# Reading a nanobody interface on a bacterial dehydratase

Target, 4a-hydroxytetrahydrobiopterin dehydratase from Bacillales: MNTLEQQLQKLDGWERHQEQISKTFGFDAYLTGILFVERLAAFAEAVQHHPQITIDHTNVTIVWTTVDEGKLTDKDIHGAHAADNLYQANGQ

Starting nanobody: QLQLVESGGGLVQAGGSLRLSCTASGSGVMMGWFRQGPGKEREFVAYIIKKDGTTYYADSVKGRFTISRDNAKNTLYLQMNSLKSEDTAVYYCAALTYRSPPPFVWGKGTRVTVSS

Predicted complex (target, then binder):
Amino acid sequence: MNTLEQQLQKLDGWERHQEQISKTFGFDAYLTGILFVERLAAFAEAVQHHPQITIDHTNVTIVWTTVDEGKLTDKDIHGAHAADNLYQANGQ
Amino acid sequence: QLQLVESGGGLVQAGGSLRLSCTASGSGVMMGWFRQGPGKEREFVAYIIKKDGTTYYADSVKGRFTISRDNAKNTLYLQMNSLKSEDTAVYYCAALTYRSPPPFVWGKGTRVTVSS
């Protein structure tokens, strides 16, 4: 199993700020971004780990952290993968 | 609508092995296994990413369970080795979908009982 730092290095386009990682996803239409958010929310609810989600027109920013541990954990890596894979499925 | 059907559950002695299968009518962007033990909340077990085959495991199963996928057959597998009594649960196949409602699809589950 890779260390958390090695797993973070494999993520594309995620920025780390202290104990948070974030990425902004761009869409060609507002409702395409809403679909992305709805799918990610379904993942978050299923795994019981929820991100901060900001929708600004056709840009969606996702922030992952593990609040009750005060740091990044594997759950945040899993969340980042879910977001990235949903975005790829969208054809962007 | 995506359909998931699990099989391969059963009774097995502690220390033994069992392989679960999940036949899917299509593909999810991520597919995985969850389980619910007696009197417990459902918990994550493992998932695999469609795009590159990357796998992730709950700490409780790392080194003992292996998730894999046969894309040609739309079948997800969970190989469970070194089984313990605390692995007793109903195991659910699950998929995160993009275009089809619902966005997160569950199978009906397959029961695994590990006897000591």
């Amino acid at each position: 199993m890779n260390t958390l730092e090695q797993q973070l290095q494999k993520l594309d386009g995620w920025e780390r700020h202290q104990e948070q990682i974030s990425k902004t996803f761009g869409f060609d239409a507002y409702l395409t971004g809403i679909l992305f958010v709805e799918r990610l929310a379904a993942f978050a609810e299923a795994v019981q780990h929820h991100p901060q989600i900001t929708i600004d027109h056709t840009n969606v920013t996702i922030v992952w952290t593990t609040v009750d541990e005060g740091k990044l954990t594997d759950k945040d890596i899993h969340g980042a993968h879910a977001a990235d894979n949903l975005y790829q499925a969208n054809g962007q | 609508q995506l359909q998931l059907v699990e099989s391969g559950g059963g009774l097995v002695q502690a220390g033994g092995s069992l392989r679960l299968s999940c036949t899917a009518s299509g593909s999810g962007v991520m597919m995985g296994w969850f389980r619910q033990g007696p009197g417990k909340e459902r918990e994550f077990v493992a998932y695999i990413i469609k795009k590159d085959g990357t796998t992730y495991y709950a700490d409780s199963v790392k080194g003992r369970f292996t998730i894999s996928r046969d894309n040609a057959k739309n079948t997800l597998y969970l190989q469970m080795n070194s089984l313990k009594s605390e692995d007793t649960a109903v195991y659910y196949c699950a998929a995160l979908t993009y275009r089809s409602p619902p966005p997160f699809v569950w199978g009906k589950g397959t029961r695994v009982t590990v006897s000591s």

The site lies on two helical stretches of the target, E38 to V47 and D74 to N90, which mix hydrophobic, polar and charged side chains. Numbering runs sequentially along each chain and follows no antibody scheme. All structures and outcomes here come from computation, with nothing measured by experiment.

Each design is compared with the parent sequence, meaning the best one so far. Mutations are always in the binder.

## Around target F43, Q88 and R39

Does V29W with K51L do anything to binding at all?

Result: Yes, the pair is predicted to weaken it. In the parent, binder V29 only grazes target N85, L86 and A89, while binder K51 brushes target N85 and Q88. The mutant cannot be placed reliably on the target. Tryptophan may be too bulky here, or leucine may suit the polar neighbours poorly, but the two effects cannot be separated.

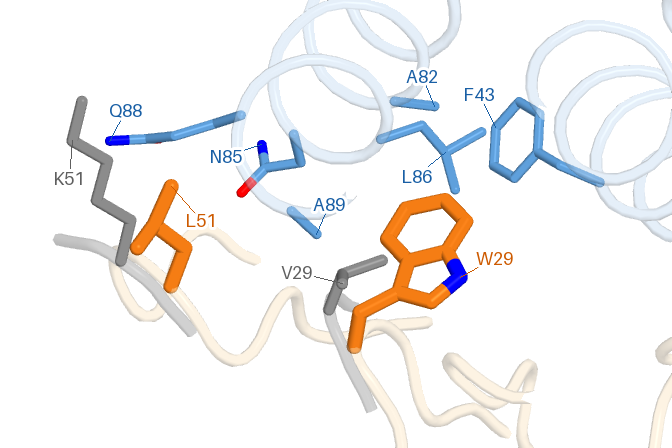
V29W and K51L near target F43, N85, L86, Q88 and A89, with old side chains gray, new ones orange and target residues blue. Each close-up shows one of several predicted models, with close polar atoms joined by dashes; the text follows the consensus of the predictions, so the two can differ.

Would you expect L96D with P101E to destabilise the complex?

Result: Yes, it is likely destabilised. Binder L96 rests against target F43 and L86, and binder P101 just reaches target R39. No dependable arrangement emerges for the mutant. One plausible cost is that aspartate must shed water to sit against hydrophobic side chains, although losing the rigid proline could also matter.

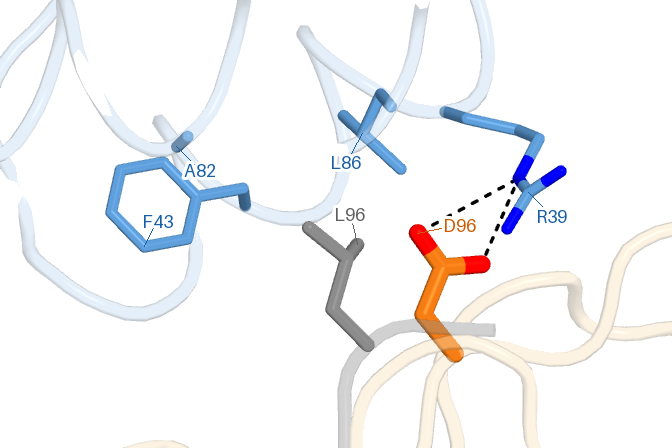
L96D beside target R39, F43, A82 and L86.

Would you expect M30E to help this binder engage the target?

Result: No, it should hinder engagement. Binder M30 lays its flexible, nonpolar side chain on target F43 and A82. Where glutamate would sit is uncertain, but neither partner can balance its charge, which probably explains the decline.

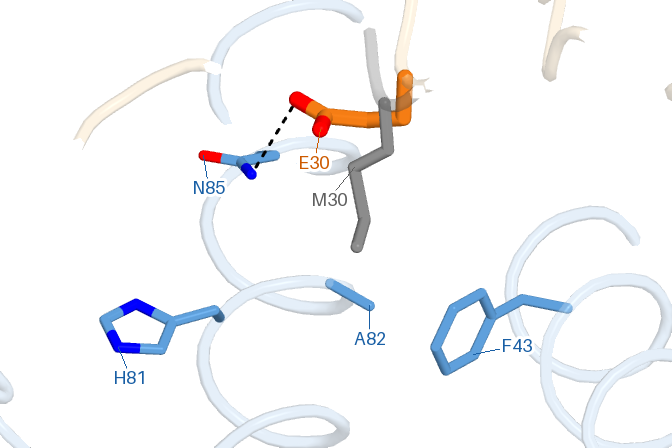
M30E with target F43, H81, A82 and N85.

How does K51R compare with the parent sequence?

Result: It probably matches the parent, which stays in place. Binder K51 makes only glancing contact with target N85 and Q88, whereas arginine lies against Q88 and hydrogen-bonds to it. A new hydrogen bond need not pay, perhaps because both groups give up similar bonds to water.

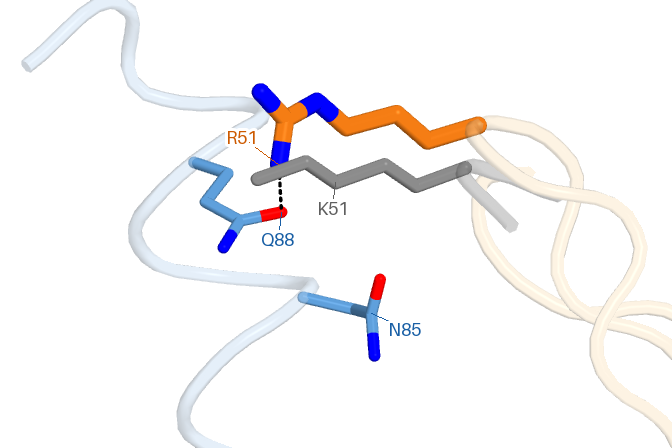
K51R next to target N85 and Q88.

Would dropping K51H with T97E from the panel mean missing a better binder?

Result: No, predicted binding declines. Binder T97 hydrogen-bonds to target R39 in the parent, and binder K51 sits loosely by target N85 and Q88. Glutamate looks like a natural partner for arginine, yet the mutant has no trustworthy placement, so its contacts cannot tell us which mutation hurts.

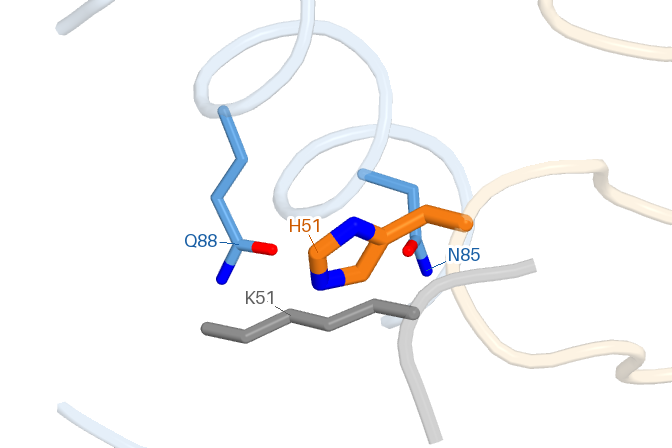
K51H next to target N85 and Q88.

Would T97K with S100Y leave the nanobody binding any differently from the parent?

Result: Yes, it is expected to bind more weakly. Binder T97 and S100 both hydrogen-bond to target R39, the latter through a backbone contact. The mutant's position is unresolved. Lysine could repel the arginine, and tyrosine could crowd the loop around it.

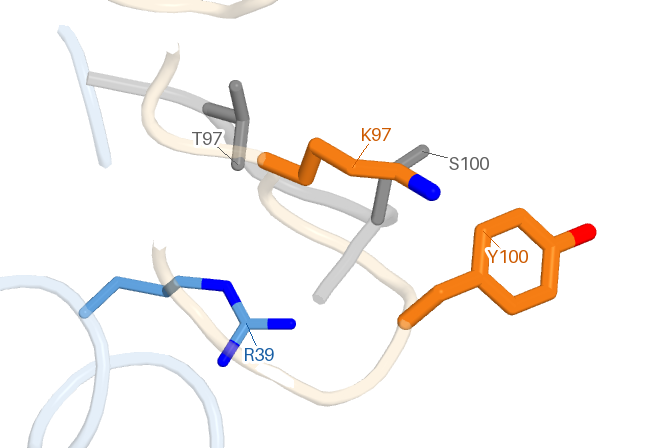
T97K and S100Y around target R39.

## The second and third binding loops

Does T54I with Y98V do anything to binding at all?

Result: Yes, the pair is predicted to strengthen it, and both mutations enter the parent sequence. Binder T54 has no steady partner, but isoleucine settles against target H81. At binder position 98, valine gives up tyrosine's contact with target L35 and its hydrogen bond to N90. It still touches A89 and N90 and keeps the backbone hydrogen bond to R39.

The surroundings shift too: binder V29 closes on target N85 and L86, and binder F44 moves from target H78 to V47. Added nonpolar contact and a different seating may both help, so neither mutation gets sole credit.

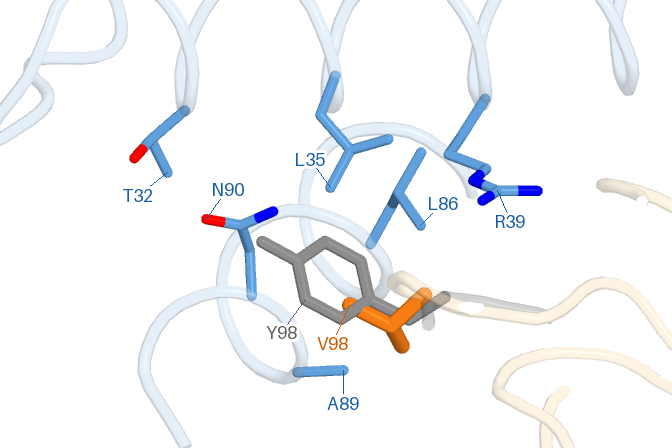
Y98V among target L35, R39, L86, A89 and N90.

Would you expect K51S with F104K to destabilise the complex?

Result: Yes, it is likely destabilised severely. Binder F104 covers target A42, F43 and A46, and in this parent binder K51 hydrogen-bonds to target Q88. The mutant finds no convincing fit. Trading an aromatic ring for a charge on that nonpolar patch is a likely cost, and serine may be too short to reach Q88.

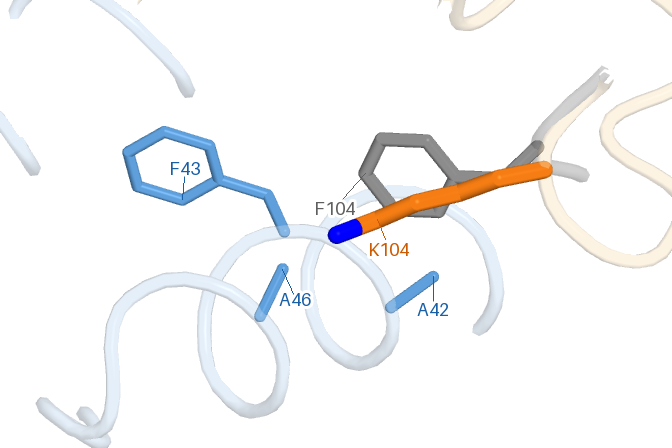
F104K, laid onto the earlier design's pose, by target A42, F43 and A46.

Would you expect D52H with L96V to help the binder engage?

Result: No, it should hinder engagement. Binder D52 hydrogen-bonds to target N85, while histidine finds no lasting contact. Binder V96 does lean on target R39 and F43, which leucine only skims in this parent, but binder V98 loses target N90. The closer packing apparently fails to cover the losses.

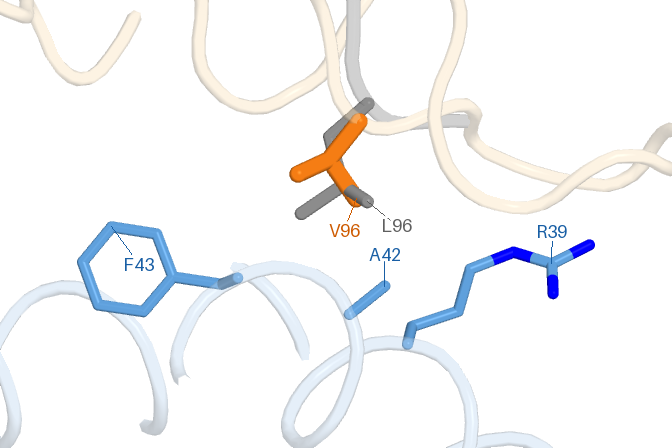
L96V with target R39, A42 and F43.

## Between the helices and beside target R39

How does I49W compare with the parent sequence?

Result: It probably outperforms the parent by a wide margin, and it is carried forward. Binder I49 touches target H81 and N85, both on one helix. Tryptophan reaches target F43, A82, N85 and L86, so its broad ring appears to bridge the two helices across a largely hydrophobic surface. Among other adjustments, binder Y56 gains a hydrogen bond to target D74, and binder V29 shifts to target A89. With only one mutation, the credit is clear.

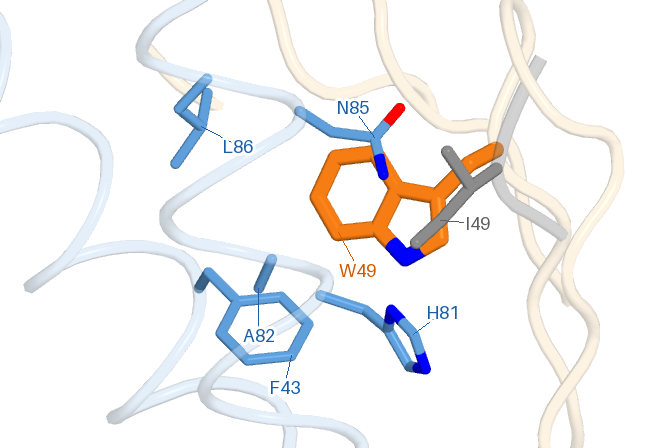
I49W amid target F43, H81, A82, N85 and L86.

Would dropping L96Y with S100R from the panel mean missing a better binder?

Result: No, predicted binding declines sharply. Binder Y96 keeps leucine's contact with target L86 and adds a hydrogen bond to the backbone of target R39. However, binder R100 loses serine's backbone hydrogen bond to R39, and the bonds from binder D52 to target N85 and from binder Y56 to target D74 disappear. New contacts with target H81 suggest that the larger side chains nudge the binder into a less favorable seat.

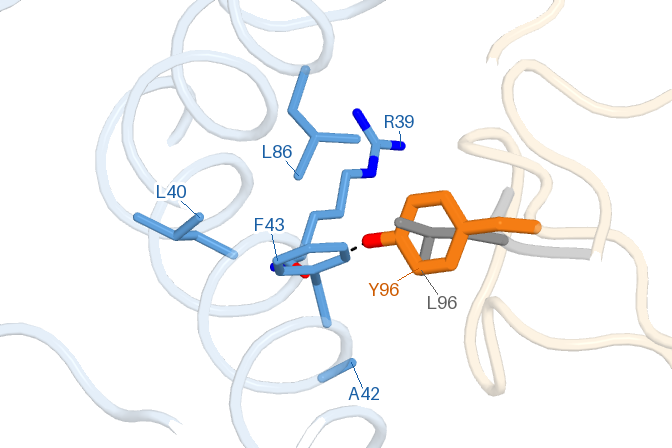
L96Y near target R39, L40, A42, F43 and L86.

Would K51R with P102E leave the nanobody binding any differently from the parent?

Result: Yes, it is expected to bind more strongly, and both mutations are kept. Binder R51 lies against target Q88 as lysine does. Binder P102 has no steady contact, and glutamate only just reaches target R39, while binder V98 and R99 lose their backbone hydrogen bonds to that arginine.

These contacts do not explain the gain. Attraction between binder E102 and target R39 is plausible, since K51R alone is neutral, but that comparison uses an earlier parent.

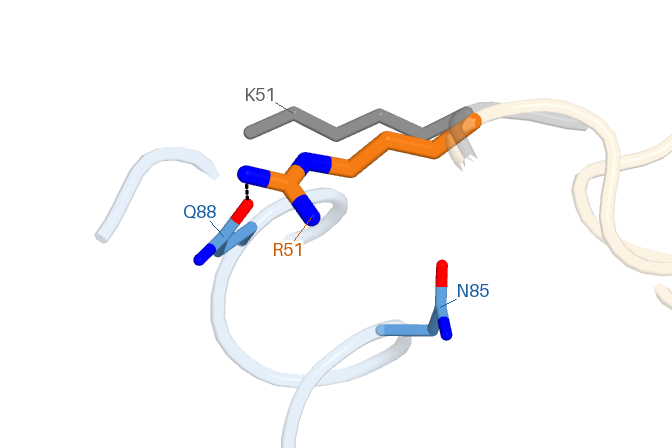
K51R alongside target N85 and Q88.

Does M30F with W49L do anything to binding at all?

Result: Yes, the pair is predicted to weaken it greatly. Binder F30 touches target F43 just as methionine does. Binder L49 contacts target H81, A82 and N85 but lacks tryptophan's reach to F43 and L86, and binder Y56 loses its hydrogen bond to target D74. A ring at position 30 seems no substitute for one spanning the helices.

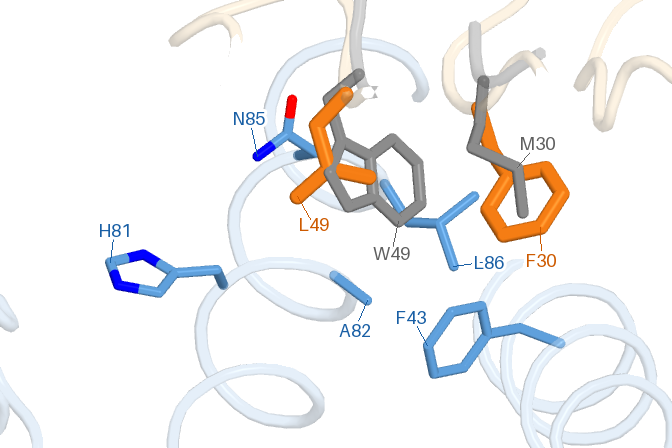
W49L and M30F with target F43, H81, A82, N85 and L86.

Would you expect W49P with S100R to destabilise the complex?

Result: Yes, it is likely destabilised a great deal. Tryptophan's broad contact shrinks to a faint touch between proline and target N85, and binder D52 and Y56 lose their hydrogen bonds to the target. Binder R100 keeps the backbone bond to target R39 this time. Suspicion therefore falls on proline, which is small and can distort a strand, though it is not tested alone.

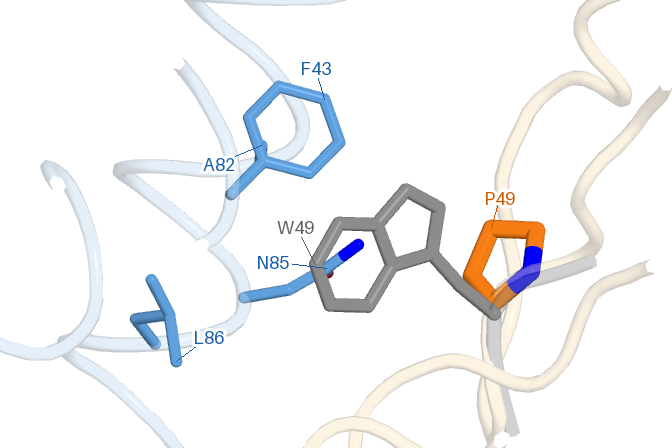
W49P facing target F43, A82, N85 and L86.

## The framework face and its neighbouring loops

Would you expect Y47R with D52T to help the binder engage?

Result: No, it should hinder engagement badly. In this parent, binder Y47 rests on target F43 and V47, and binder D52 hydrogen-bonds to target N85. The mutant cannot be positioned with confidence. Arginine would bring charge to a hydrophobic patch, and threonine may fail to reproduce aspartate's bond.

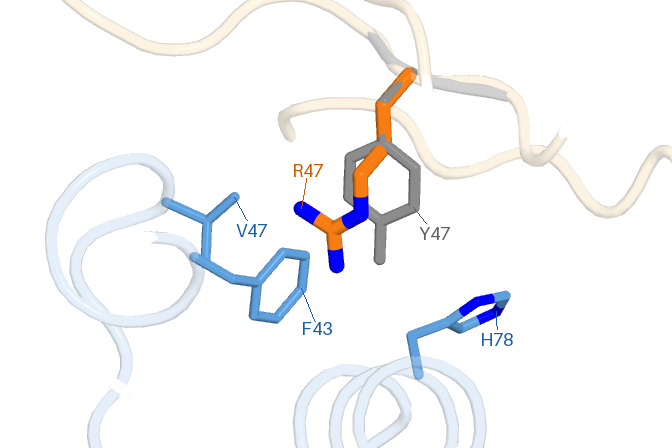
Y47R, laid onto the earlier design's pose, by target F43, V47 and H78.

How does W49L with T97Q compare with the parent sequence?

Result: It probably underperforms the parent. Binder L49 again sits on target H81, A82 and N85 without reaching F43 or L86, and binder Y56 lets go of target D74. Binder Q97 merely brushes target R39, where threonine has a backbone hydrogen bond. Both leucine designs are consistent with a need for a large ring at position 49, though each carries a second mutation.

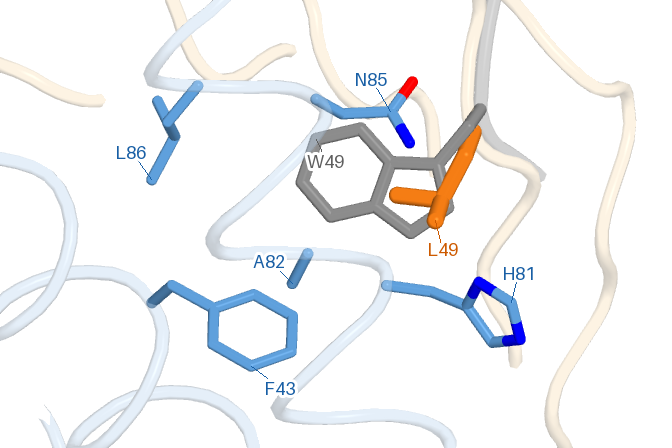
W49L among target F43, H81, A82, N85 and L86.

Would dropping Y47A from the panel mean missing a better binder?

Result: No, predicted binding declines. Alanine makes no steady contact where tyrosine covers target F43 and V47. Binder W49 also loses target L86, and binder D52 switches its hydrogen bond from target N85 to H81. The tyrosine thus seems both to supply contact and to keep its neighbours aligned.

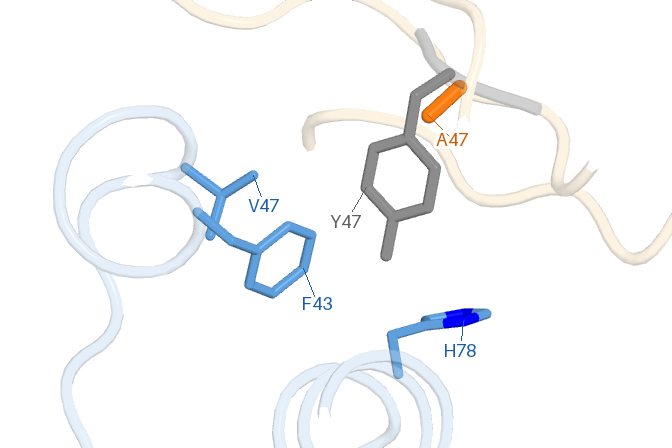
Y47A near target F43, V47 and H78.

Would I54L with T55I leave the nanobody binding any differently from the parent?

Result: Yes, it is expected to bind far more weakly. Binder L54 keeps isoleucine's contact with target H81 and adds H78, while binder position 55 only grazes H78 with either side chain. The losses lie elsewhere: binder W49 leaves target L86, and binder Y56 parts from target D74. Modest changes of shape may be enough to displace these neighbours.

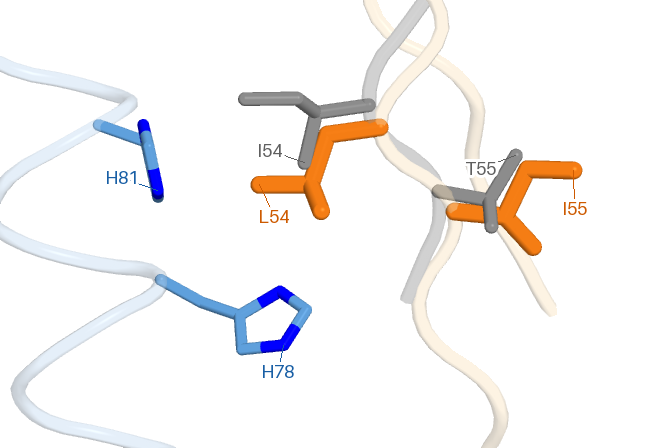
I54L and T55I beside target H78 and H81.

## The whole interface

The best design carries I49W, K51R, T54I, Y98V and P102E. It is predicted to bind far better than the start, and its interface is modelled with confidence.

Final sequence: QLQLVESGGGLVQAGGSLRLSCTASGSGVMMGWFRQGPGKEREFVAYIWKRDGITYYADSVKGRFTISRDNAKNTLYLQMNSLKSEDTAVYYCAALTVRSPEPFVWGKGTRVTVSS

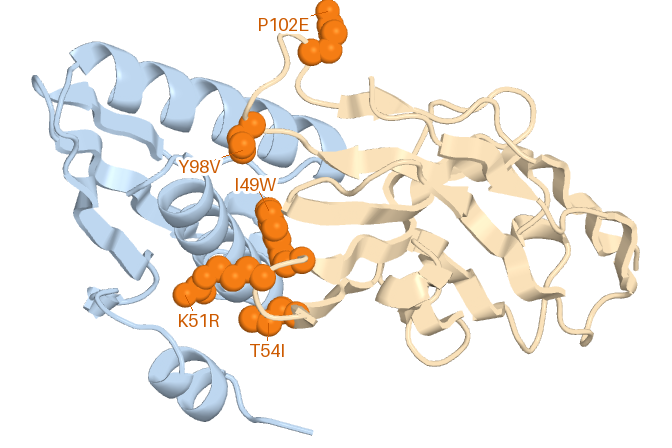
The final complex, with the target pale blue, the binder pale orange and side chains that differ from the start as orange spheres.

The predictions favor a hydrophobic, largely aromatic cover over target F43 and its surroundings. Single mutations give the clearest support to binder W49 bridging the helices, Y47 lying on target F43 and V47, and nonpolar M30. Paired mutations also point to keeping binder F104 over target A42, F43 and A46, and binder L96 against target L86.

Around that core, the favored design has hydrogen bonds from binder D52 to target N85 and from binder Y56 to target D74, which also forms a salt bridge with the unvaried binder K62. Small binder residues T97 and S100 hold target R39 through backbone hydrogen bonds. The branched, nonpolar I54 and V98 are favored as a pair, as are the charged R51 and E102.

The predictions argue against charge at binder positions 30, 47, 96 and 104, smaller side chains at 47 and 49, and bulky replacements at 97 and 100. They also disfavor gaining a local contact at the expense of the W49 bridge or the hydrogen bonds around it.